The target is a Roadblock/LAMTOR2 domain-containing protein from Demequina.

Target sequence: MIARDRCAAFARELHEHPGVHRVIFAGADGLAHYDDARLEDRERGAAAAATLAGVAGLVAQSLGLDETEGSVIYGTSRQVITRAVSDDLLLVVLADAGEPGNGVYREVRRVSRAIADEGLTF

Starting minibinder: SLLSVIYLLINSLEVVEELIAGGAPPDLIYKLMKIFLKKILKGIKRVAELGKEEGMTPEEVEEKKEEIKEKMARFMKIMKEVKEKVEQ

Co-folded model of the target and the binder:
């Protein structure tokens, strides 16, 4: 599992995008790993991420998808972007809803690939 | 931590109970429960391997472990009931 200080560095990179509000690295098992929340219950956030991944996995299996790379929840003003960055780790990003020129989903996808590539070198 | 496992159990039970109330097919519910159970058991194992709960007294730790046992028992009871419906 990627080190917490590396998670912090990736979180700072994602926060360079003005629409990003919170970055969470959660175990696929619901345990908190890193959460840049200035705020909140990190345990609840990690458990919510794992719950979402479980449901998304069922949906993907039921609809015949190969492997689930991630999912997005669109709210009225914000979105939650979830991506599996390894077999045991999820990246979860709370961001503004996809406004024109936003590009936040692309940044999350790029960073998730960078994390996955870094995990392979260790 | 123990809290993460408790929250995962709470969330998992809420999702399952809503699907049951909504009349979802038992085989779909059972598949989801197997997915959640795998995650919950992994979390329990990893908490046990870490061996400490920062910011909790021994009494608080035992209280949270008992809560996990109670919620797990409820989860397993529901899972058995759903499995029986799948096999009918």

Every structure and binding outcome described here is computed by a prediction model, and none is measured.

Problem: Round 1 tries Arg46Gln. On the binder's second helix, Arg46 forms a salt bridge with target Asp29 and rests against target Leu31. Does the change hurt predicted binding?

Solution: Yes, badly, and the starting design remains the current lead. The variant has no reliable bound pose. Glutamine is shorter and uncharged, so losing the salt bridge is a likely cause.

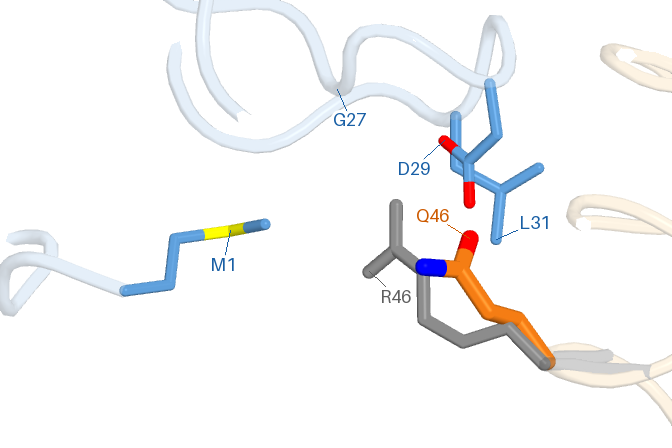
Arg46Gln overlaid on the earlier pose, with the old side chain gray, the new one orange, and target residues including Asp29 and Leu31 blue. These views use one predicted model apiece and draw its polar contacts as dashes; the description keeps to bonds found in a majority of the models.

Problem: Round 2 tries Ile10Ser, at a first-helix position with no steady target contact. Is the variant predicted to bind more tightly or more loosely than the current lead?

Solution: More loosely, so it is dropped. Serine makes no steady contact either, and the contacts do not explain the loss.

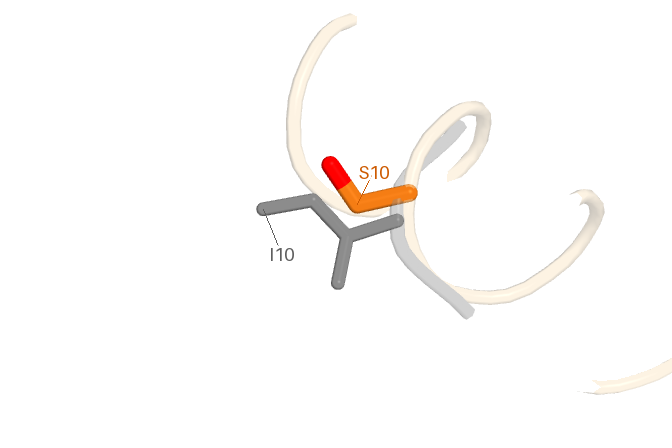
Ile10Ser, with no target residue near enough to draw.

Problem: Round 3 tries Ser4Ala/Tyr7His/Leu8Tyr on the first helix. Ser4 hydrogen-bonds to the target's Glu43 and Gly30 backbone and touches its Leu31. Tyr7 lies against target Glu43 and Arg44, while Leu8 grazes target Asp29, Ala47, Ala50 and Thr51. Is predicted binding diminished?

Solution: Yes, greatly, and the current lead stands. No trustworthy pose emerges. Removing the Ser4 hydroxyl may contribute, but the three effects cannot be separated.

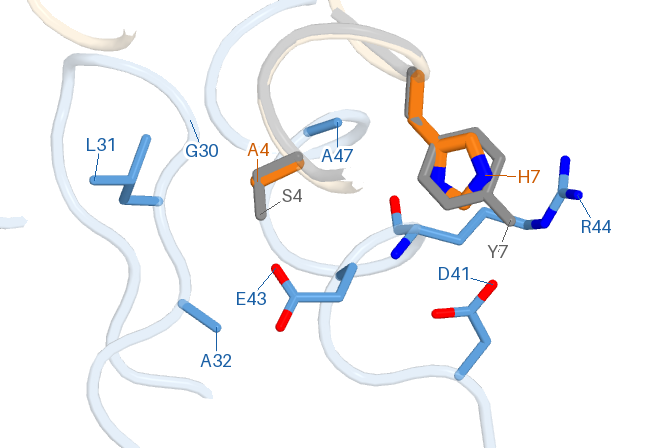
Ser4Ala/Tyr7His overlaid on the earlier pose, near target Gly30, Leu31, Glu43 and Arg44.

Problem: Round 4 tries Leu8Phe/Lys39Gln/Leu50Gln. Leu8 only skims the target. On the second helix, Lys39 hydrogen-bonds to the target's Ala28 backbone, and Leu50 has no steady contact. Do these changes make the modelled binder less effective?

Solution: No, far more effective, and all three enter the current lead. Phe8 packs against target Asp29, Ala47, Ala50 and Thr51, Gln39 hydrogen-bonds to the backbones of target Ala28 and Ala50, and binder Phe36 gains contact with target Gly54. The ring plausibly fills space over the small alanines, while the amide suits exposed backbone, though this round alone cannot assign credit.

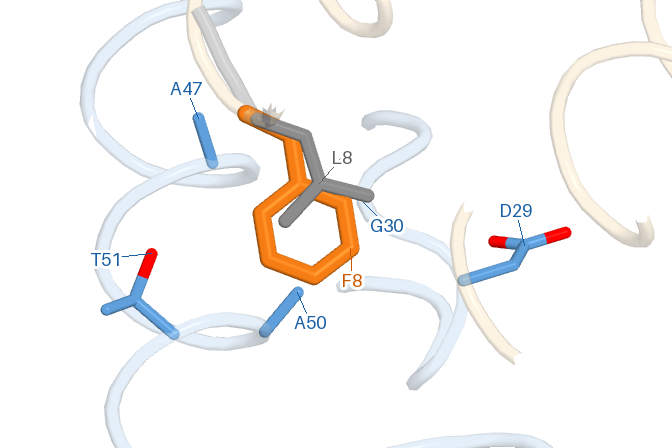
Leu8Phe among target Asp29, Gly30, Ala47, Ala50 and Thr51.

Problem: Round 5 tries Leu28Ile on the second helix, where Leu28 leans on target Leu58. Should we expect binding to suffer?

Solution: No, the change is essentially neutral and is not kept. Isoleucine only brushes Leu58, suggesting that close packing here is dispensable.

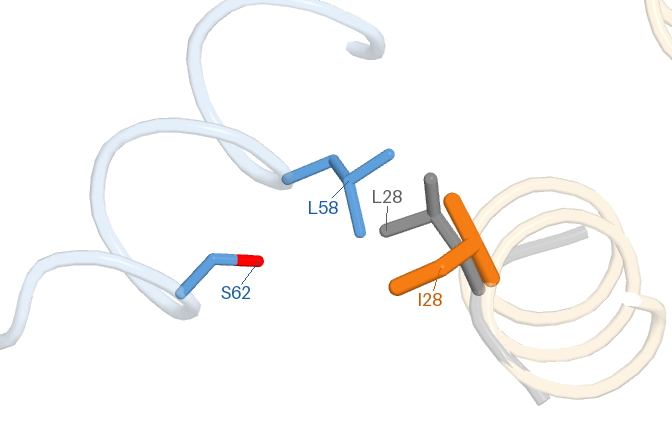
Leu28Ile beside target Leu58 and Ser62.

Problem: Round 6 tries Arg46His, replacing the arginine that pairs with target Asp29 and touches target Leu31. Is computed binding tighter or looser?

Solution: Much looser, so Arg46 stays. Histidine still touches Leu31, but a hydrogen bond to Asp29 replaces the salt bridge, and binder Phe8 loses its packing against target Asp29 and Ala47. Together with round 1, this suggests that the site needs a long, positively charged side chain.

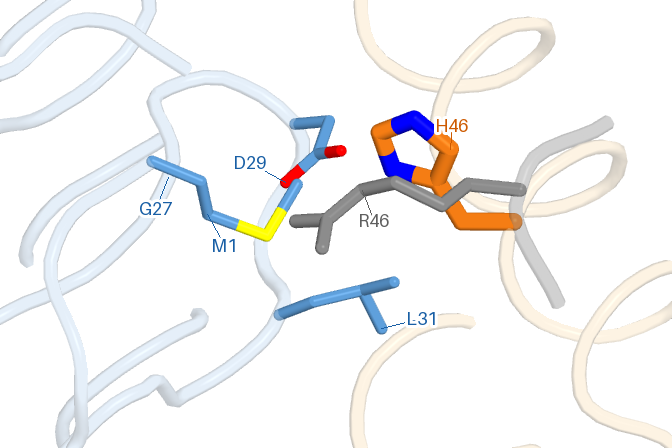
Arg46His near target Met1, Gly27, Asp29 and Leu31.

Problem: Round 7 tries Phe8Leu, removing the ring that covers target Asp29, Ala47, Ala50 and Thr51. Is binding diminished in the prediction?

Solution: Yes, sharply, and Phe8 is retained. Leucine hardly reaches those residues, and binder Phe36 trades target Gly54 for Val55. This reversal isolates position 8 as an important part of the round 4 gain, probably because the broad ring fills space that leucine cannot.

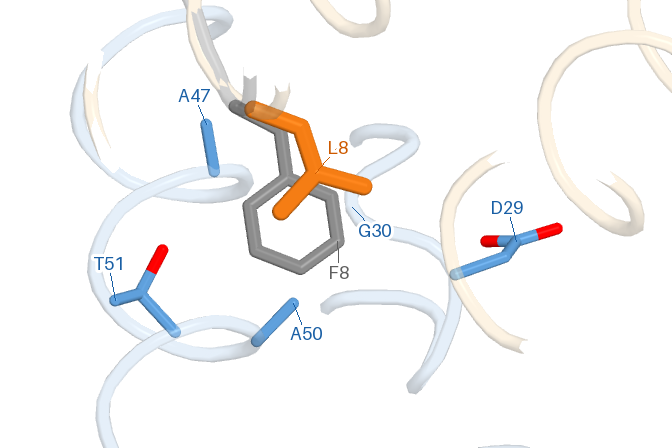
Phe8Leu among target Asp29, Gly30, Ala47, Ala50 and Thr51.

Problem: Round 8 tries Gln39Tyr. Gln39 hydrogen-bonds to the target backbone at Ala28 and Ala50. Is the binder predicted to become less effective?

Solution: Yes, far less, so Gln39 remains. Tyrosine lies against target Ala28 and Asp29 without either hydrogen bond, and binder Phe8 loses its packing on target Ala47. Added bulk seems a poor substitute for an amide that links two stretches of backbone.

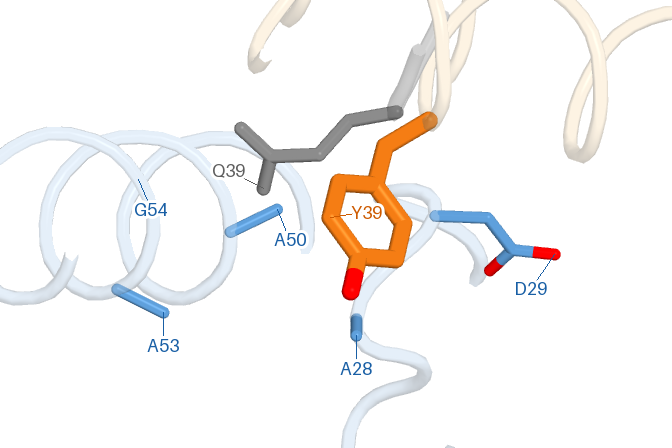
Gln39Tyr near target Ala28, Asp29 and Ala50.

Problem: Round 9 tries Val5Ile on the first helix, where valine just reaches target Leu31. Does this harm modelled binding?

Solution: No, it helps, and Ile5 joins the current lead. Isoleucine settles against Leu31, its extra carbon probably closing a small hydrophobic gap. Neighbouring binder Ser4 gives up its Leu31 packing but gains hydrogen bonds to the target's Gly30 backbone and, through its own backbone, to target Glu43.

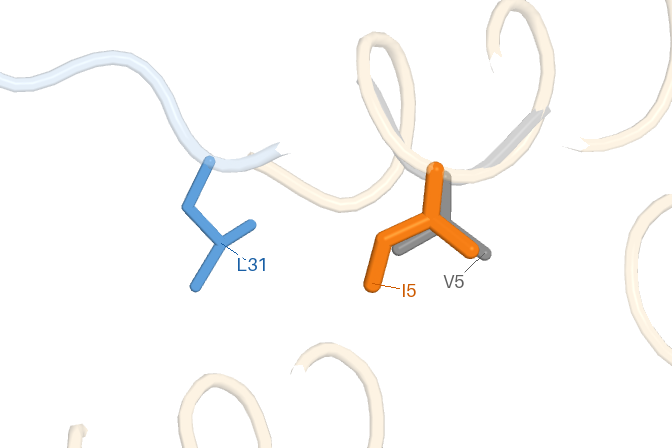
Val5Ile beside target Leu31.

Problem: Round 10 tries Ile10Ser on the updated design, where Ile10 still has no steady target contact. Is predicted binding tighter or looser?

Solution: Neither; it roughly matches the current lead, which is kept. Serine again finds no partner. The contacts do not explain why the outcome differs from round 2.

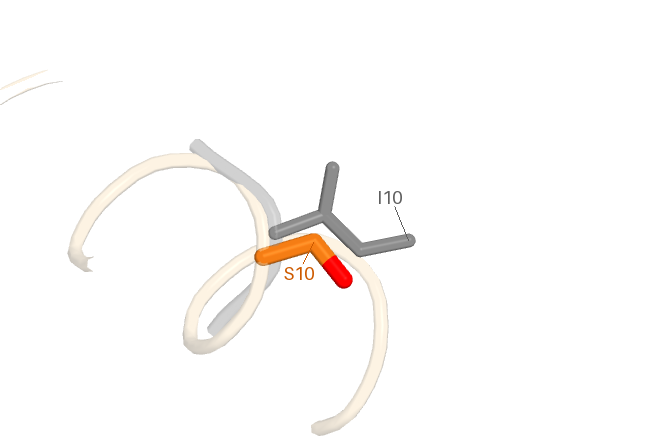
Ile10Ser, with no target residue within drawing range.

Problem: Round 11 tries Leu28Ile/Ile29Val/Glu87Asp. Leu28 touches target Leu58, whereas neighbouring Ile29 and third-helix Glu87 have no lasting target contact. Is computed binding diminished?

Solution: No, it is about the same, and nothing is carried forward. Ile28 skims Leu58, while Val29 and Asp87 stay off the interface, which probably makes these conservative changes easy to tolerate.

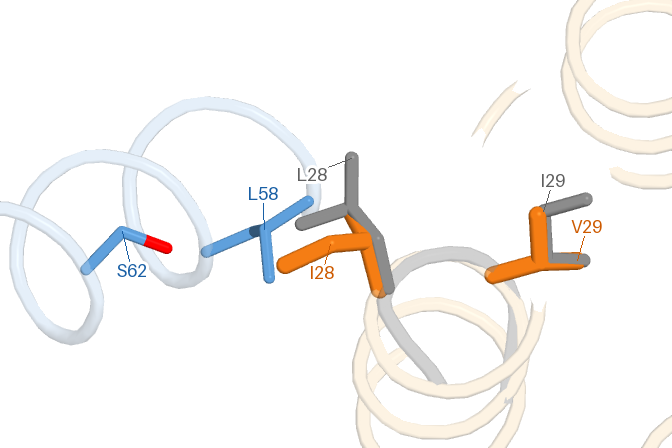
Leu28Ile/Ile29Val near target Leu58 and Ser62.

Problem: Round 12 tries Tyr7Arg/Asn11Leu/Val15Thr along the first helix. Tyr7 rests on target Glu43 and Arg44, hydrogen-bonding to the latter. Asn11 touches and hydrogen-bonds to target Thr51, which Val15 grazes. Is the modelled binder less effective?

Solution: Yes, much less, and the current lead holds. Arg7 still touches Glu43 but brings a positive charge close to Arg44. Leu11 meets Thr51 without a hydrogen bond, and Thr15 only grazes it. Binder Ser1 and Ser4 also lose hydrogen bonds. Charge repulsion is a plausible cause, although no variant isolates it.

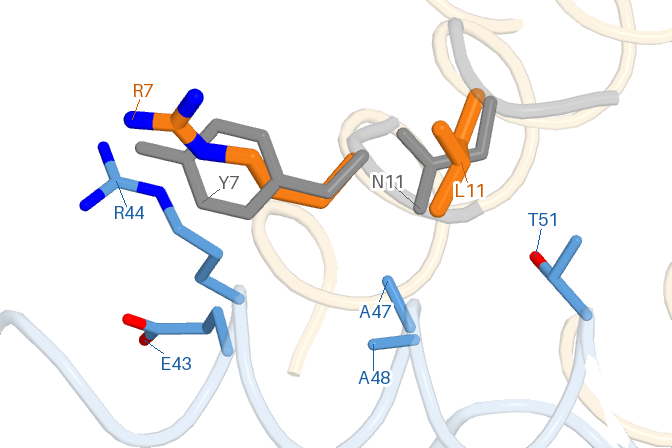
Tyr7Arg/Asn11Leu near target Glu43, Arg44 and Thr51.

Problem: Round 13 tries Leu13Ile/Leu28Ile/Lys31Glu. First-helix Leu13 has no steady target contact; on the second helix, Leu28 presses on target Leu58 and Lys31 brushes it. Does predicted binding suffer?

Solution: No, it is essentially unchanged, and the current lead stays. Ile13 remains off the interface, Ile28 grazes Leu58, and Glu31 lightly touches target Leu58 and Gln61. The charge reversal is probably tolerated because position 31 has no charged target partner.

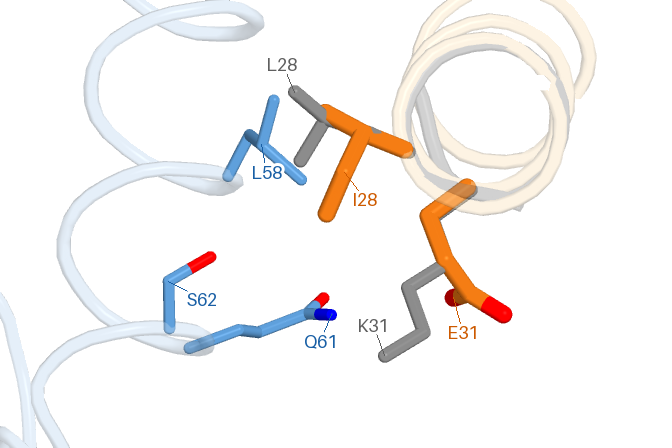
Leu28Ile/Lys31Glu near target Leu58, Gln61 and Ser62.

Problem: Round 14 tries Leu28Ile/Ile29Val/Arg74Lys. Leu28 meets target Leu58, while Ile29 and third-helix Arg74 lack steady target contacts. Is tighter or looser binding expected?

Solution: Neither, and the changes are set aside. Ile28 again makes glancing contact with Leu58 and the other two make nothing steady, so the interface appears little disturbed.

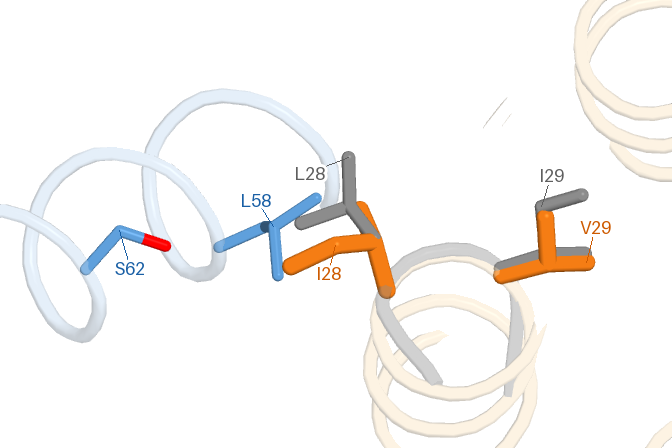
Leu28Ile/Ile29Val beside target Leu58 and Ser62.

Problem: Round 15 tries Ser1Arg/Leu3Phe/Val47Phe. At the binder's N-terminus, Ser1 hydrogen-bonds to target Glu43 and Leu3 packs against it. Second-helix Val47 touches target Leu31. Is modelled binding diminished?

Solution: Yes, severely, so the current lead is unchanged. The variant cannot be placed on the target with confidence. Three larger side chains may crowd the interface, but none can be blamed individually.

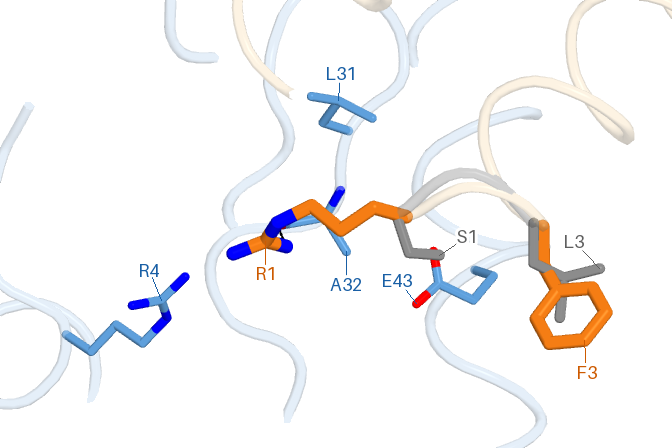
Ser1Arg/Leu3Phe near target Arg4, Leu31, Ala32 and Glu43.

Problem: Round 16 tries Asn11Tyr/Leu28Ile/Lys42Arg. Asn11 hydrogen-bonds to target Thr51, Leu28 rests on target Leu58, and second-helix Lys42 skims target Asp29. Does the prediction show a less effective binder?

Solution: No, one about equally effective, which is not adopted. Tyr11 lies across target Ala47, Ala48 and Thr51, Ile28 packs against Leu58, and Arg42 forms a salt bridge with target Asp88. These contacts may offset the lost hydrogen bond, but they bring no clear net gain.

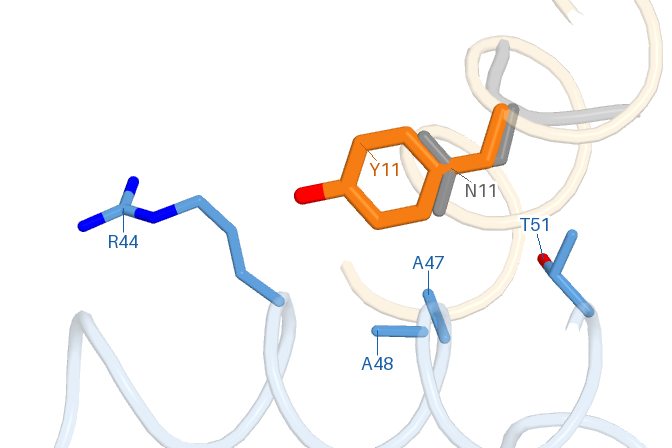
Asn11Tyr near target Arg44, Ala47, Ala48 and Thr51.

Problem: Round 17 tries Phe8Leu/Leu28Ile/Lys52Glu. Phe8 covers target Asp29, Ala47, Ala50 and Thr51, Leu28 touches target Leu58, and Lys52, in a binder loop, has no steady contact. Do the changes hurt predicted binding?

Solution: Yes, heavily, and they are discarded. Leu8 and Ile28 make only faint contacts, Glu52 makes no steady ones, binder Ser4 loses two hydrogen bonds, and binder Phe36 loses target Gly54. Phe8Leu is the likely cause, since it produces a large loss alone in round 7.

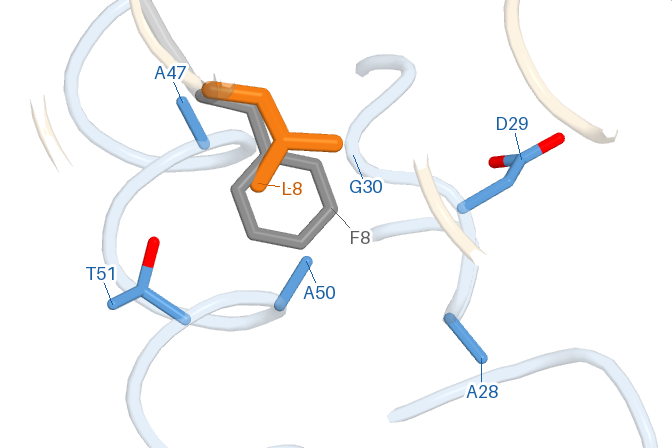
Phe8Leu near target Asp29, Ala47, Ala50 and Thr51.

The best design overall comes from round 9 and carries Val5Ile/Leu8Phe/Lys39Gln/Leu50Gln. It is predicted to bind far better than the starting design, with a confidently modelled interface.

Final sequence: SLLSIIYFLINSLEVVEELIAGGAPPDLIYKLMKIFLKQILKGIKRVAEQGKEEGMTPEEVEEKKEEIKEKMARFMKIMKEVKEKVEQ

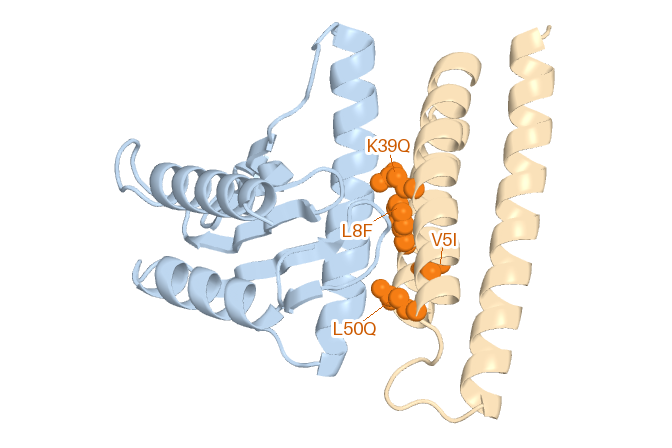
The final complex, with the target pale blue, the binder pale orange, and side chains that differ from the start as orange spheres.

Against this target, the predictions favor a phenylalanine ring at binder position 8 over target Ala47, Ala50 and Thr51, a glutamine amide at 39 to hydrogen-bond with the target backbone, and a long, positive arginine at 46 to pair with target Asp29. They prefer isoleucine to valine at 5, against target Leu31. Around these, binder Ser1, Leu3, Ser4 and Tyr7 engage target Glu43, while hydrophobic Leu32, Ile35 and Phe36 cover the target helix from Thr51 to Leu58.

The predictions disfavor shrinking Phe8, placing tyrosine at 39, or giving up the Arg46 salt bridge. More tentatively, because the changes come in groups, they argue against removing the Ser4 hydroxyl, putting positive charge beside target Arg44, or enlarging binder positions 1, 3 and 47 together. Conservative changes at position 28 or away from the interface make little predicted difference.